# Fitting a minibinder to a winged helix protein

An arginine stands among the leucines of a long helix in a winged helix DNA-binding domain-containing protein from Ignicoccus. Its side chain offers two kinds of contact: a hydrocarbon stem for packing and a charged tip for polar bonds. This protein is our target, and the starting binder is a 63-residue design that lays two helices against it.

Target sequence: MAILLYLAAKGEVKFKTLCKDLKLTPGNAWSHLEKLQREGLIEMKRELPITGSKVSVRLTKKGYERADEILKVISELSNLRYLLSGALEGSEGSEGD

Starting binder: DSYSFFEFVQKYFNELMKDLENLYIKLAKKFKKTKDPKERAELINIIDAVEKALKKMDEIANV

Here is the predicted structure of the unmutated complex.
């Protein structure tokens, strides 16, 4: 979930940058990214420079659609919590607000 | 250092789910205590909406 939202905001990002920004170990990040790639939600590009390998990560079209769906659901549920929390506090006789 | 965006979003989602579950329980208790038929009907609609929201959250939690 969070990796999809991160990539939706950042676009294409290097693997090492993703690990740093999300505070993930390389092993944990790789495991999550492999799962997302199997679901068709991301693509990983391997660049082969002589001095080392670089991997960049981006969302597929399906990945962007999934991230948008997740954001919409989170927003709707956050609004519901806000409205119901206020209503319940008011019905309990809350004062000062 | 500040917490990562990944951990913030996961924490926010989990807290949102817990808060909605607690609201569901409070609404159910209020429904049992409420005797006015109009108020009971309104509570049923709200409880149904929260229940559907929790099911949706469970479906997306594993992505």
């Amino acid at each position: 979930m969070a990796i999809l939202l991160y990539l939706a905001a950042k676009g294409e990002v290097k693997f090492k940058t993703l690990c740093k920004d999300l505070k993930l170990t390389p092993g944990n990040a790789w495991s999550h990214l492999e799962k997302l790639q199997r679901e068709g939600l991301i693509e990983m590009k391997r660049e082969l420079p002589i001095t080392g390998s670089k991997v960049s990560v981006r969302l597929t079209k399906k990945g962007y659609e999934r991230a948008d769906e997740i954001l919409k659901v989170i927003s709707e549920l956050s609004n519901l919590r806000y409205l119901l929390s206020g209503a319940l506090e008011g019905s309990e006789g809350s004062e000062g607000d | 250092d500040s917490y990562s965006f990944f951990e913030f979003v996961q924490k926010y989602f989990n807290e949102l789910m817990k808060d909605l579950e607690n609201l569901y329980i409070k609404l159910a208790k209020k429904f049992k205590k409420t005797k006015d038929p109009k108020e009971r009907a309104e509570l049923i609609n709200i409880i149904d909406a929260v229940e559907k929201a929790l099911k949706k959250m469970d479906e997306i939690a594993n992505v």

All structures and outcomes here come from computation, and no affinity has been measured. Each trial makes one or more changes to the parent, the best design so far, and is judged against it.

At the start, binder Tyr12 hydrogen-bonds to target Ser78 and to the arginine, Arg81, which also forms a salt bridge with binder Asp19. Around them, mostly nonpolar binder side chains meet target Val73, Ile74, Leu77 and Leu84.

## Trial 1: p.Phe6Val

Phe6, early in the binder's first helix, rests on target Ala2 and Leu22. With valine in its place, the modelled interaction gets stronger, and this design becomes the parent.

Val6 keeps target Ala2 and trades Leu22 for Leu5 and Tyr6. Binder Val9 and Val63 reach target Leu5 and Leu4, respectively, while binder Lys30 loses its hydrogen bond to target Ser91. The smaller side chain probably lets the binder settle closer to the target's N-terminal helix.

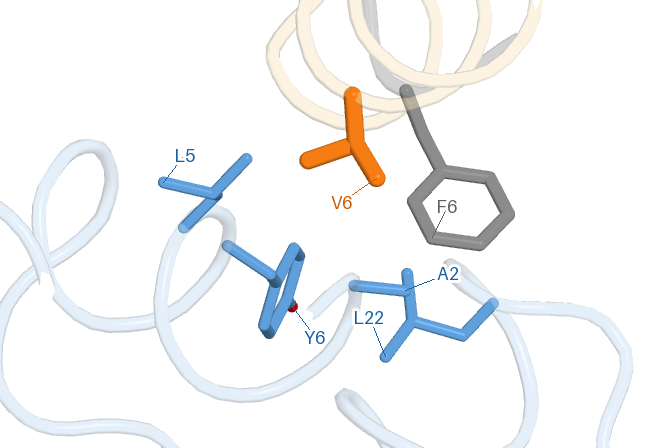
The p.Phe6Val change, with the old binder laid onto the new pose, shows the old side chain in gray, the new in orange, and target Ala2, Leu5, Tyr6 and Leu22 in blue. In every panel, a dashed line is a polar contact in that particular model; the description keeps to bonds found in a majority of the models.

## Trial 2: p.Leu23Trp and p.Val63Ile

Leu23 in the binder's first helix touches target Arg81, Leu84 and Leu88. Binder Val63, the last residue, meets target Leu4 and makes a backbone hydrogen bond with Met1. When both are enlarged, computed binding goes down sharply, so the parent stays.

No reliable pose emerges. Tryptophan may be too bulky here, but its effect cannot be separated from the isoleucine's.

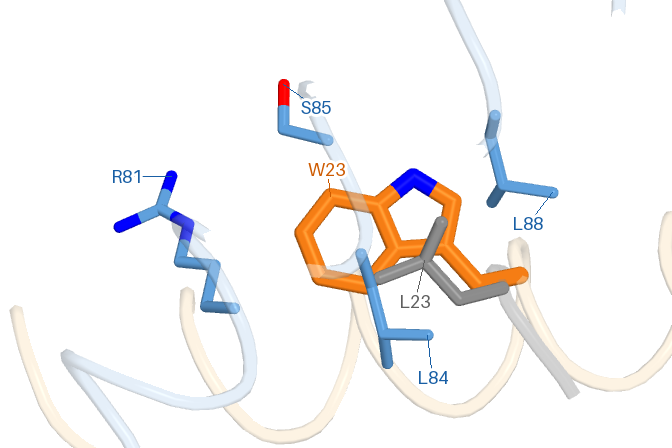
The p.Leu23Trp change is shown with target Arg81, Leu84, Ser85 and Leu88.

## Trial 3: p.Phe5Val

Phe5, in the binder's first helix, has no consistent partner on the target. The valine variant is predicted to bind about as well and is not kept. Val5 also finds no partner, suggesting that the ring adds little in this parent.

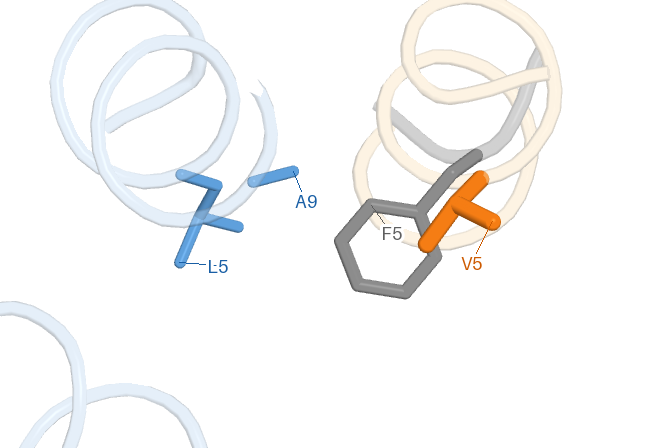
The p.Phe5Val change appears beside target Leu5 and Ala9.

## Trial 4: p.Tyr3Phe

Tyr3, in the binder's opening loop, lies against target Asp21. Removing its hydroxyl leaves computed binding essentially level, and the parent stands. Phe3 keeps the same contact, so the hydroxyl appears dispensable.

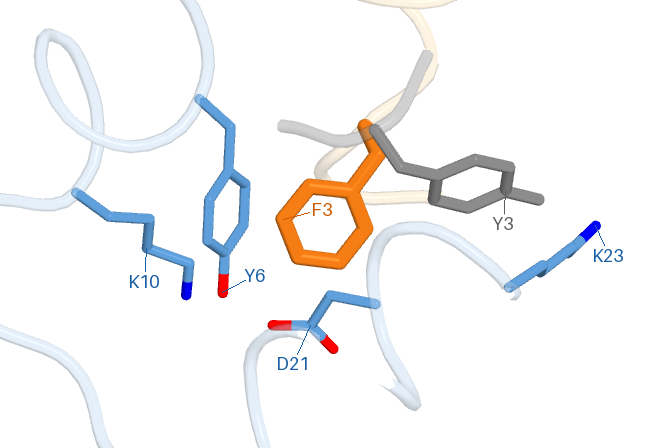
Target Tyr6, Lys10, Asp21 and Lys23 are drawn around p.Tyr3Phe.

## Trial 5: p.Val9Ala and p.Leu16Val

Both changes shorten side chains in the binder's first helix. Val9 touches target Leu5, and Leu16 sits against target Leu77, Ser78 and Arg81. The variant is a much poorer predicted binder and is discarded.

Its position on the target is too uncertain to read contacts. Lost nonpolar packing is a plausible cause, at either site or both.

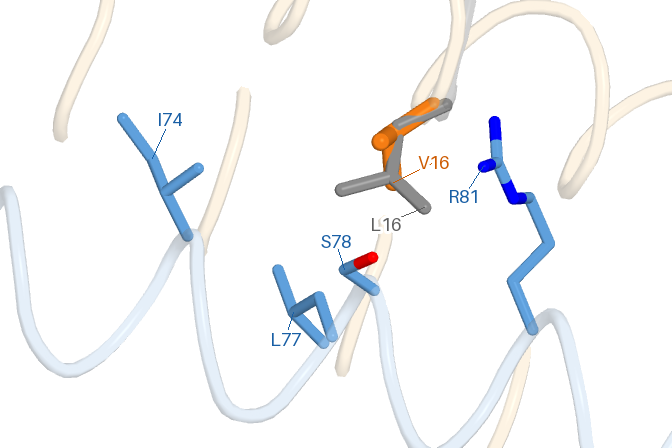
The p.Leu16Val change is shown with target Ile74, Leu77, Ser78 and Arg81.

## Trial 6: p.Tyr12Trp

Tyr12, in the binder's first helix, leans on target Ile74 and Ser78 and hydrogen-bonds to Ser78 and Arg81. With tryptophan, the modelled interaction gets far weaker, and tyrosine is retained.

The complex has no dependable pose. Tryptophan is larger and lacks the hydroxyl, so it probably cannot reproduce tyrosine's combination of close fit and polar bonding.

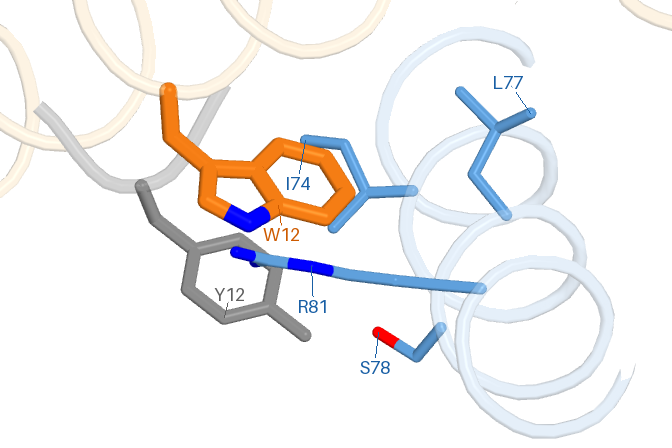
The p.Tyr12Trp change appears with target Ile74, Leu77, Ser78 and Arg81.

## Trial 7: p.Lys26Arg

Lys26, late in the binder's first helix, only grazes target Leu88. Arginine makes no appreciable difference to computed binding and is not adopted.

Arg26 does settle on target Leu88 and form a salt bridge with Glu92, and binder Lys30 regains its bond to target Ser91. Such bonds at the edge of a site may add little because water competes for them.

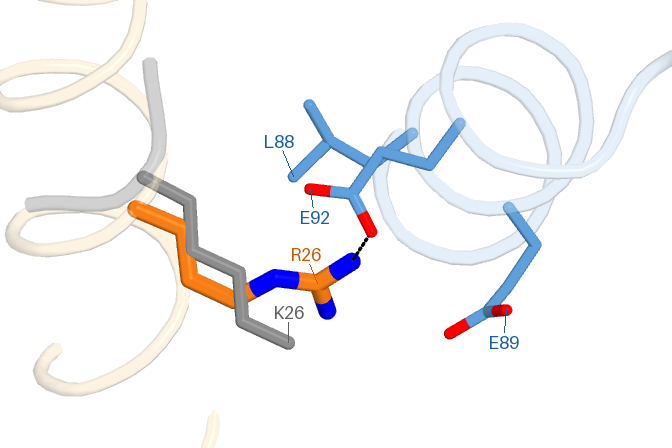
Target Leu88, Glu89 and Glu92 are drawn near p.Lys26Arg.

## Trial 8: p.Leu20Phe

Leu20, midway along the binder's first helix, contacts target Arg81 in this parent. The phenylalanine variant is predicted to bind better and becomes the new parent.

Phe20 spans target Leu77, Leu80 and Arg81, apparently filling a nonpolar patch that leucine covers incompletely. Binder Val9 also gains target Leu71, although binder Leu23 loses target Arg81 and Leu84.

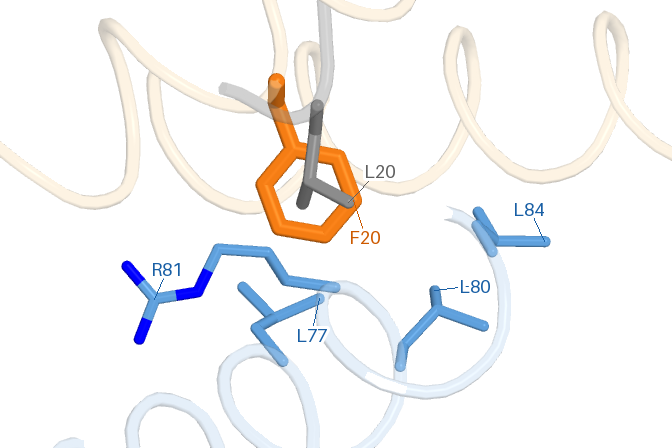
The p.Leu20Phe change is shown with target Leu77, Leu80, Arg81 and Leu84.

## Trial 9: p.Leu27Phe and p.Lys30Arg

Near the end of the binder's first helix, Leu27 touches target Leu88, while Lys30 has no lasting contact. With both replaced, computed binding goes up, and the pair is carried forward.

Phe27 covers target Leu84 as well as Leu88, which Arg30 and binder Lys26 also meet. Binder Leu23 recovers target Arg81 and Leu84, while binder Tyr12 and Leu16 lose their packing against target Ser78. Broader coverage of the leucines may explain the gain, but this trial cannot divide the credit.

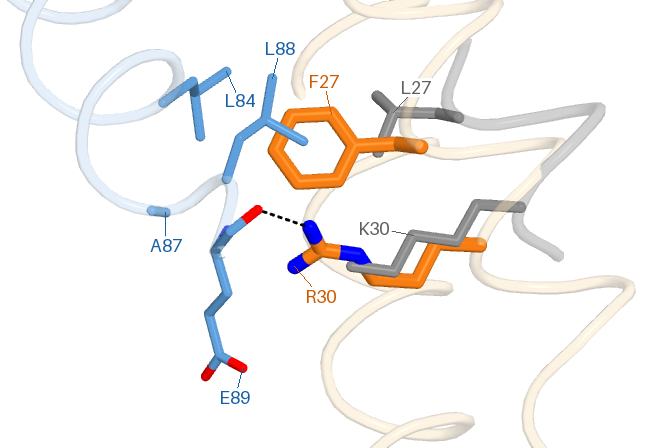
The p.Leu27Phe and p.Lys30Arg changes appear with target Leu84, Ala87, Leu88 and Glu89.

## Trial 10: p.Gln10Met and p.Leu23Ala

In the binder's first helix, Gln10 touches target Ala2, and Leu23 touches target Arg81 and Leu84. The modelled interaction holds roughly steady when both change, so neither change is kept.

Met10 adds target Met1, whereas Ala23 falls out of contact. Binder Phe20 extends to target Leu84 and binder Phe27 to target Ala87, though binder Ile46 loses Leu84. Gains and losses may cancel.

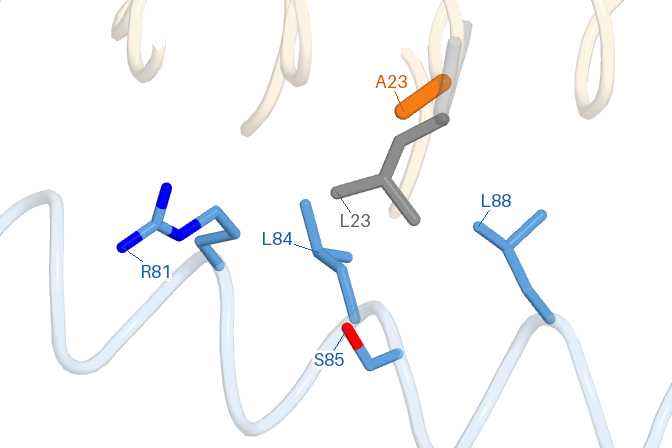
Target Arg81, Leu84, Ser85 and Leu88 are drawn around p.Leu23Ala.

## Trial 11: p.Glu42Arg

Glu42, in the binder's second helix, makes no regular contact with the target. Reversing its charge gives a comparable predicted binder, and the parent remains. Arg42 is also out of contact, which likely explains the indifference.

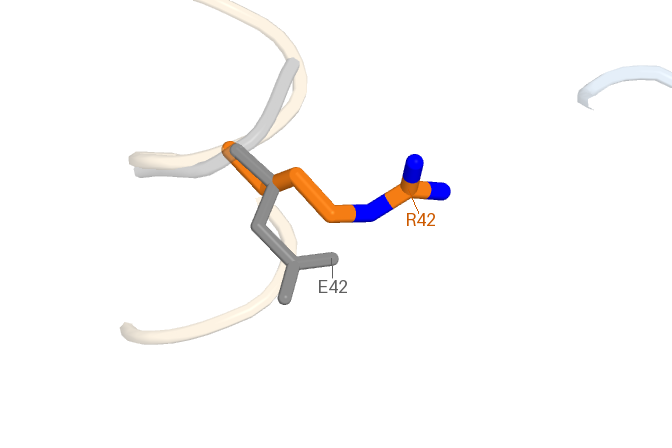
The p.Glu42Arg change has no target residue close enough to draw.

## Trial 12: p.Val9Ala and p.Leu23Val

Binder Val9 rests on target Leu5, and binder Leu23 on target Arg81 and Leu84. Shortening both produces a design predicted to bind far worse, which is set aside.

Ala9 merely brushes target Met1 and Leu5. Val23 keeps only target Leu84, which binder Ile46 loses. Suspicion falls on p.Val9Ala, since it also features in trial 5 and position 23 accepts alanine in trial 10. However, it is not tested alone, and valine, branched close to the backbone, may itself suit helical position 23 poorly.

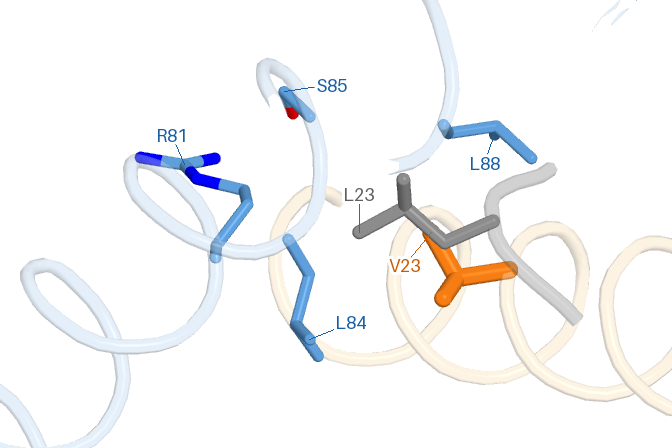
The p.Leu23Val change is shown with target Arg81, Leu84, Ser85 and Leu88.

## Trial 13: p.Val50Gln

Val50, in the binder's second helix, is just within reach of target Leu84. Glutamine makes the modelled interaction much weaker, and valine stays.

Gln50 contacts target Leu84 more fully, and binder Tyr12 regains its packing on target Ser78, so the contacts do not explain the drop. One possibility is that a polar amide is costly to bury in these nonpolar surroundings.

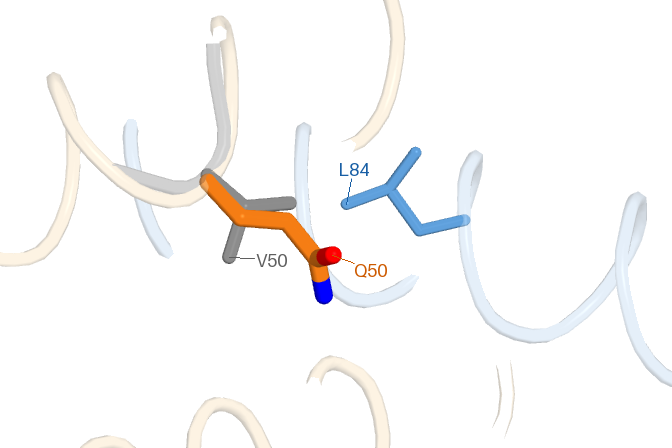
The p.Val50Gln change appears beside target Leu84.

## Trial 14: p.Phe27Ile

Binder Phe27 lies across target Leu84 and Leu88. Computed binding goes down with isoleucine, so the parent keeps its ring.

Ile27 reaches only target Leu88, as leucine did. Binder Leu23 trades target Arg81 for Ser85, and binder Tyr12 and Leu16 pack against target Ser78 again. The ring's reach to both leucines seems to matter, which supports a role for Phe27 in the gain of trial 9.

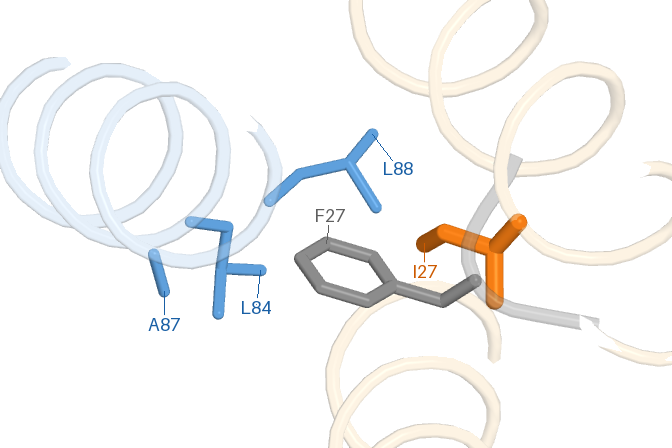
Target Leu84, Ala87 and Leu88 are drawn near p.Phe27Ile.

## Trial 15: p.Arg30Glu

Binder Arg30 lies against target Leu88. The glutamate variant is predicted to bind much as the parent does and is not retained. Glu30 has no stable target contact, so neither that packing nor the positive charge seems important. This too points to Phe27 as the main contributor in trial 9.

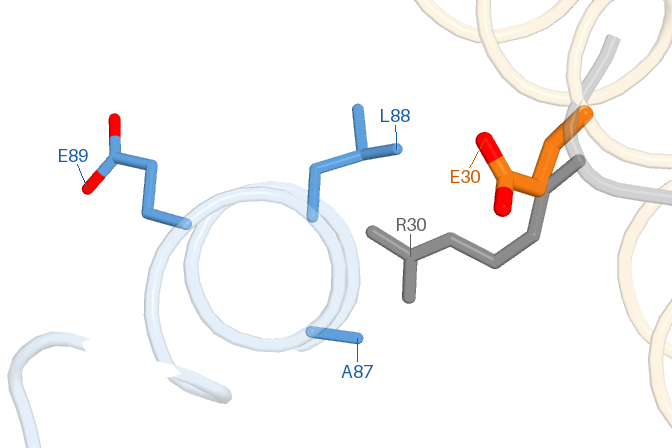
The p.Arg30Glu change is shown with target Ala87, Leu88 and Glu89.

## Trial 16: p.Ser2Pro and p.Phe13Leu

Ser2, in the binder's opening loop, touches target Lys10. Phe13, in its first helix, meets target Met1 and Ile74. Together the changes give a better predicted binder, which takes over as parent.

Pro2 makes no persistent contact, and Leu13 keeps only target Met1. Elsewhere, binder Val9 gains target Met1, binder Ala53 gains target Leu77, and binder Ile60 gains target Ile74. Removing the ring may let both helices sit closer, or proline may steady the loop; neither effect is isolated.

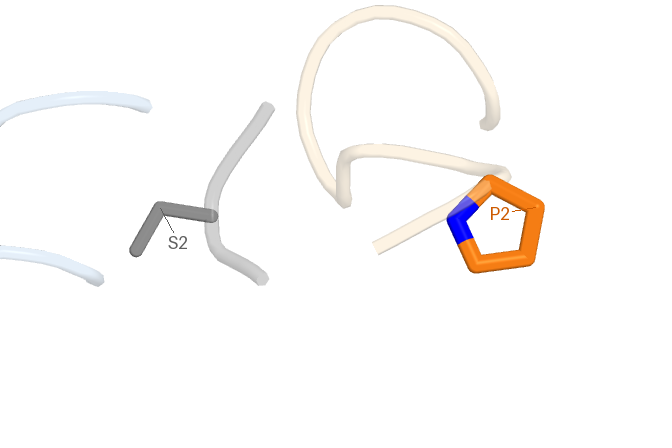
The p.Ser2Pro change is shown with the old binder laid onto the new pose and no target residue close enough to draw.

## Trial 17: p.Met57Leu

Met57, in the binder's second helix, rests on target Leu77. The leucine variant is predicted to bind worse, and methionine is kept.

Leu57 still touches target Leu77, but other contacts shift. Binder Ala53 loses target Leu77, and binder Val9 loses target Leu71. Binder Ile60 trades target Ile70 for Met1 and Val73, while binder Leu13 gains target Ile74. Flexible, unbranched methionine may fit a space where leucine displaces its neighbors.

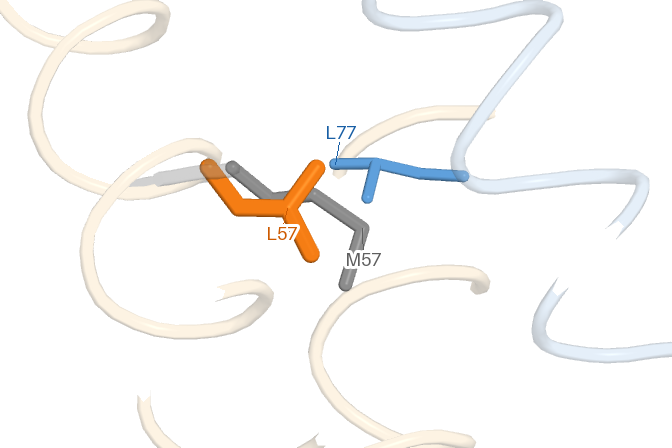
The p.Met57Leu change appears beside target Leu77.

## Trial 18: p.Glu42Arg

The change from trial 11 returns in the newer parent, where binder Glu42 still has no regular target partner. Computed binding scarcely moves, and the change is not taken up. Arg42 only skims target Ala87 and Ser91, probably too lightly to matter.

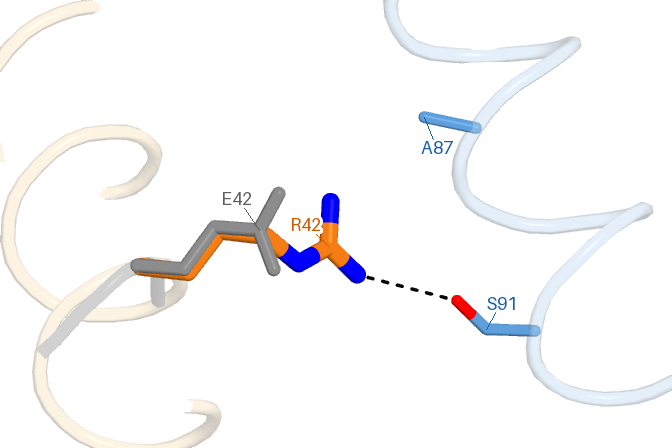
Target Ala87 and Ser91 are drawn near p.Glu42Arg.

## Trial 19: p.Phe8Gly and p.Leu13Val

In the binder's first helix, Phe8 has no consistent target contact, and Leu13 touches target Met1. With both made smaller, the modelled interaction gets weaker, and the parent is retained.

Gly8 remains out of contact. Val13 meets target Met1 and Ile74, and binder Ile60 gains target Val73, but binder Phe5 and Val9 lose target Leu71, and Val9 also loses Met1. Glycine and valine both favor helices less than the residues they replace, so either could loosen this segment.

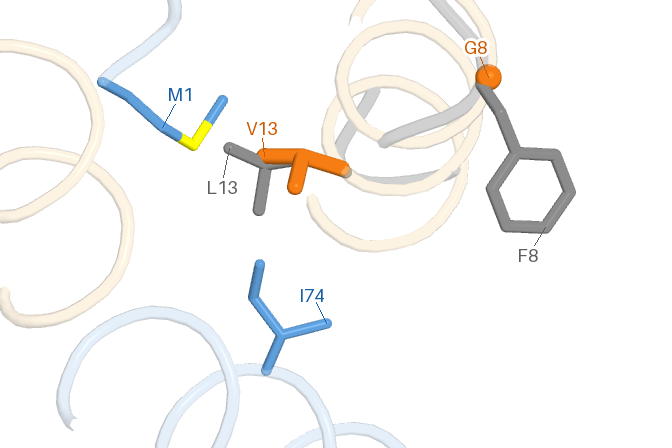
The p.Leu13Val and p.Phe8Gly changes are shown with target Met1 and Ile74.

## The resulting design

The best design overall comes from trial 16 and carries p.Ser2Pro, p.Phe6Val, p.Phe13Leu, p.Leu20Phe, p.Leu27Phe and p.Lys30Arg. It is predicted to bind far better than the starting design, with a confidently modelled interface.

Final binder: DPYSFVEFVQKYLNELMKDFENLYIKFAKRFKKTKDPKERAELINIIDAVEKALKKMDEIANV

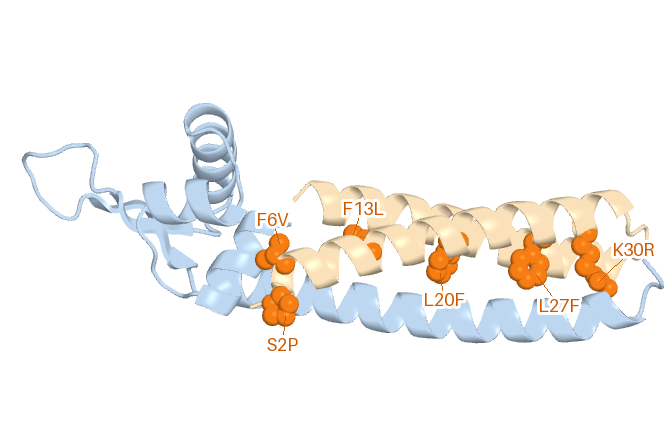
The whole final complex shows the target in pale blue, the binder in pale orange, and side chains that differ from the start as orange spheres.

## What this target wants from a binder

The predictions favor nonpolar packing around a small polar center. At that center, binder Tyr12 hydrogen-bonds to target Ser78 and Arg81, binder Leu16 packs alongside, and binder Asp19, which no trial varies, pairs with Arg81.

Along the target's leucines, they favor aromatic rings: binder Phe20 over target Leu77, Leu80 and Arg81, and binder Phe27 over target Leu84 and Leu88. Near the target's N-terminus, they favor moderate aliphatic side chains, clearly so for binder Val6 and more tentatively for Val9 and Leu13. In the binder's second helix, they favor nonpolar Val50 near target Leu84 and flexible Met57 against target Leu77.

The changes to avoid, by these predictions, are tryptophan at binder position 12, isoleucine at 27, glutamine at 50 and leucine at 57. Shrinking binder position 9 or 16, placing tryptophan or valine at 23, and putting glycine at 8 or valine at 13 are suspect, though tested only in pairs. Charge changes at peripheral binder positions 30 and 42, and an added salt bridge at 26, bring no clear computed benefit.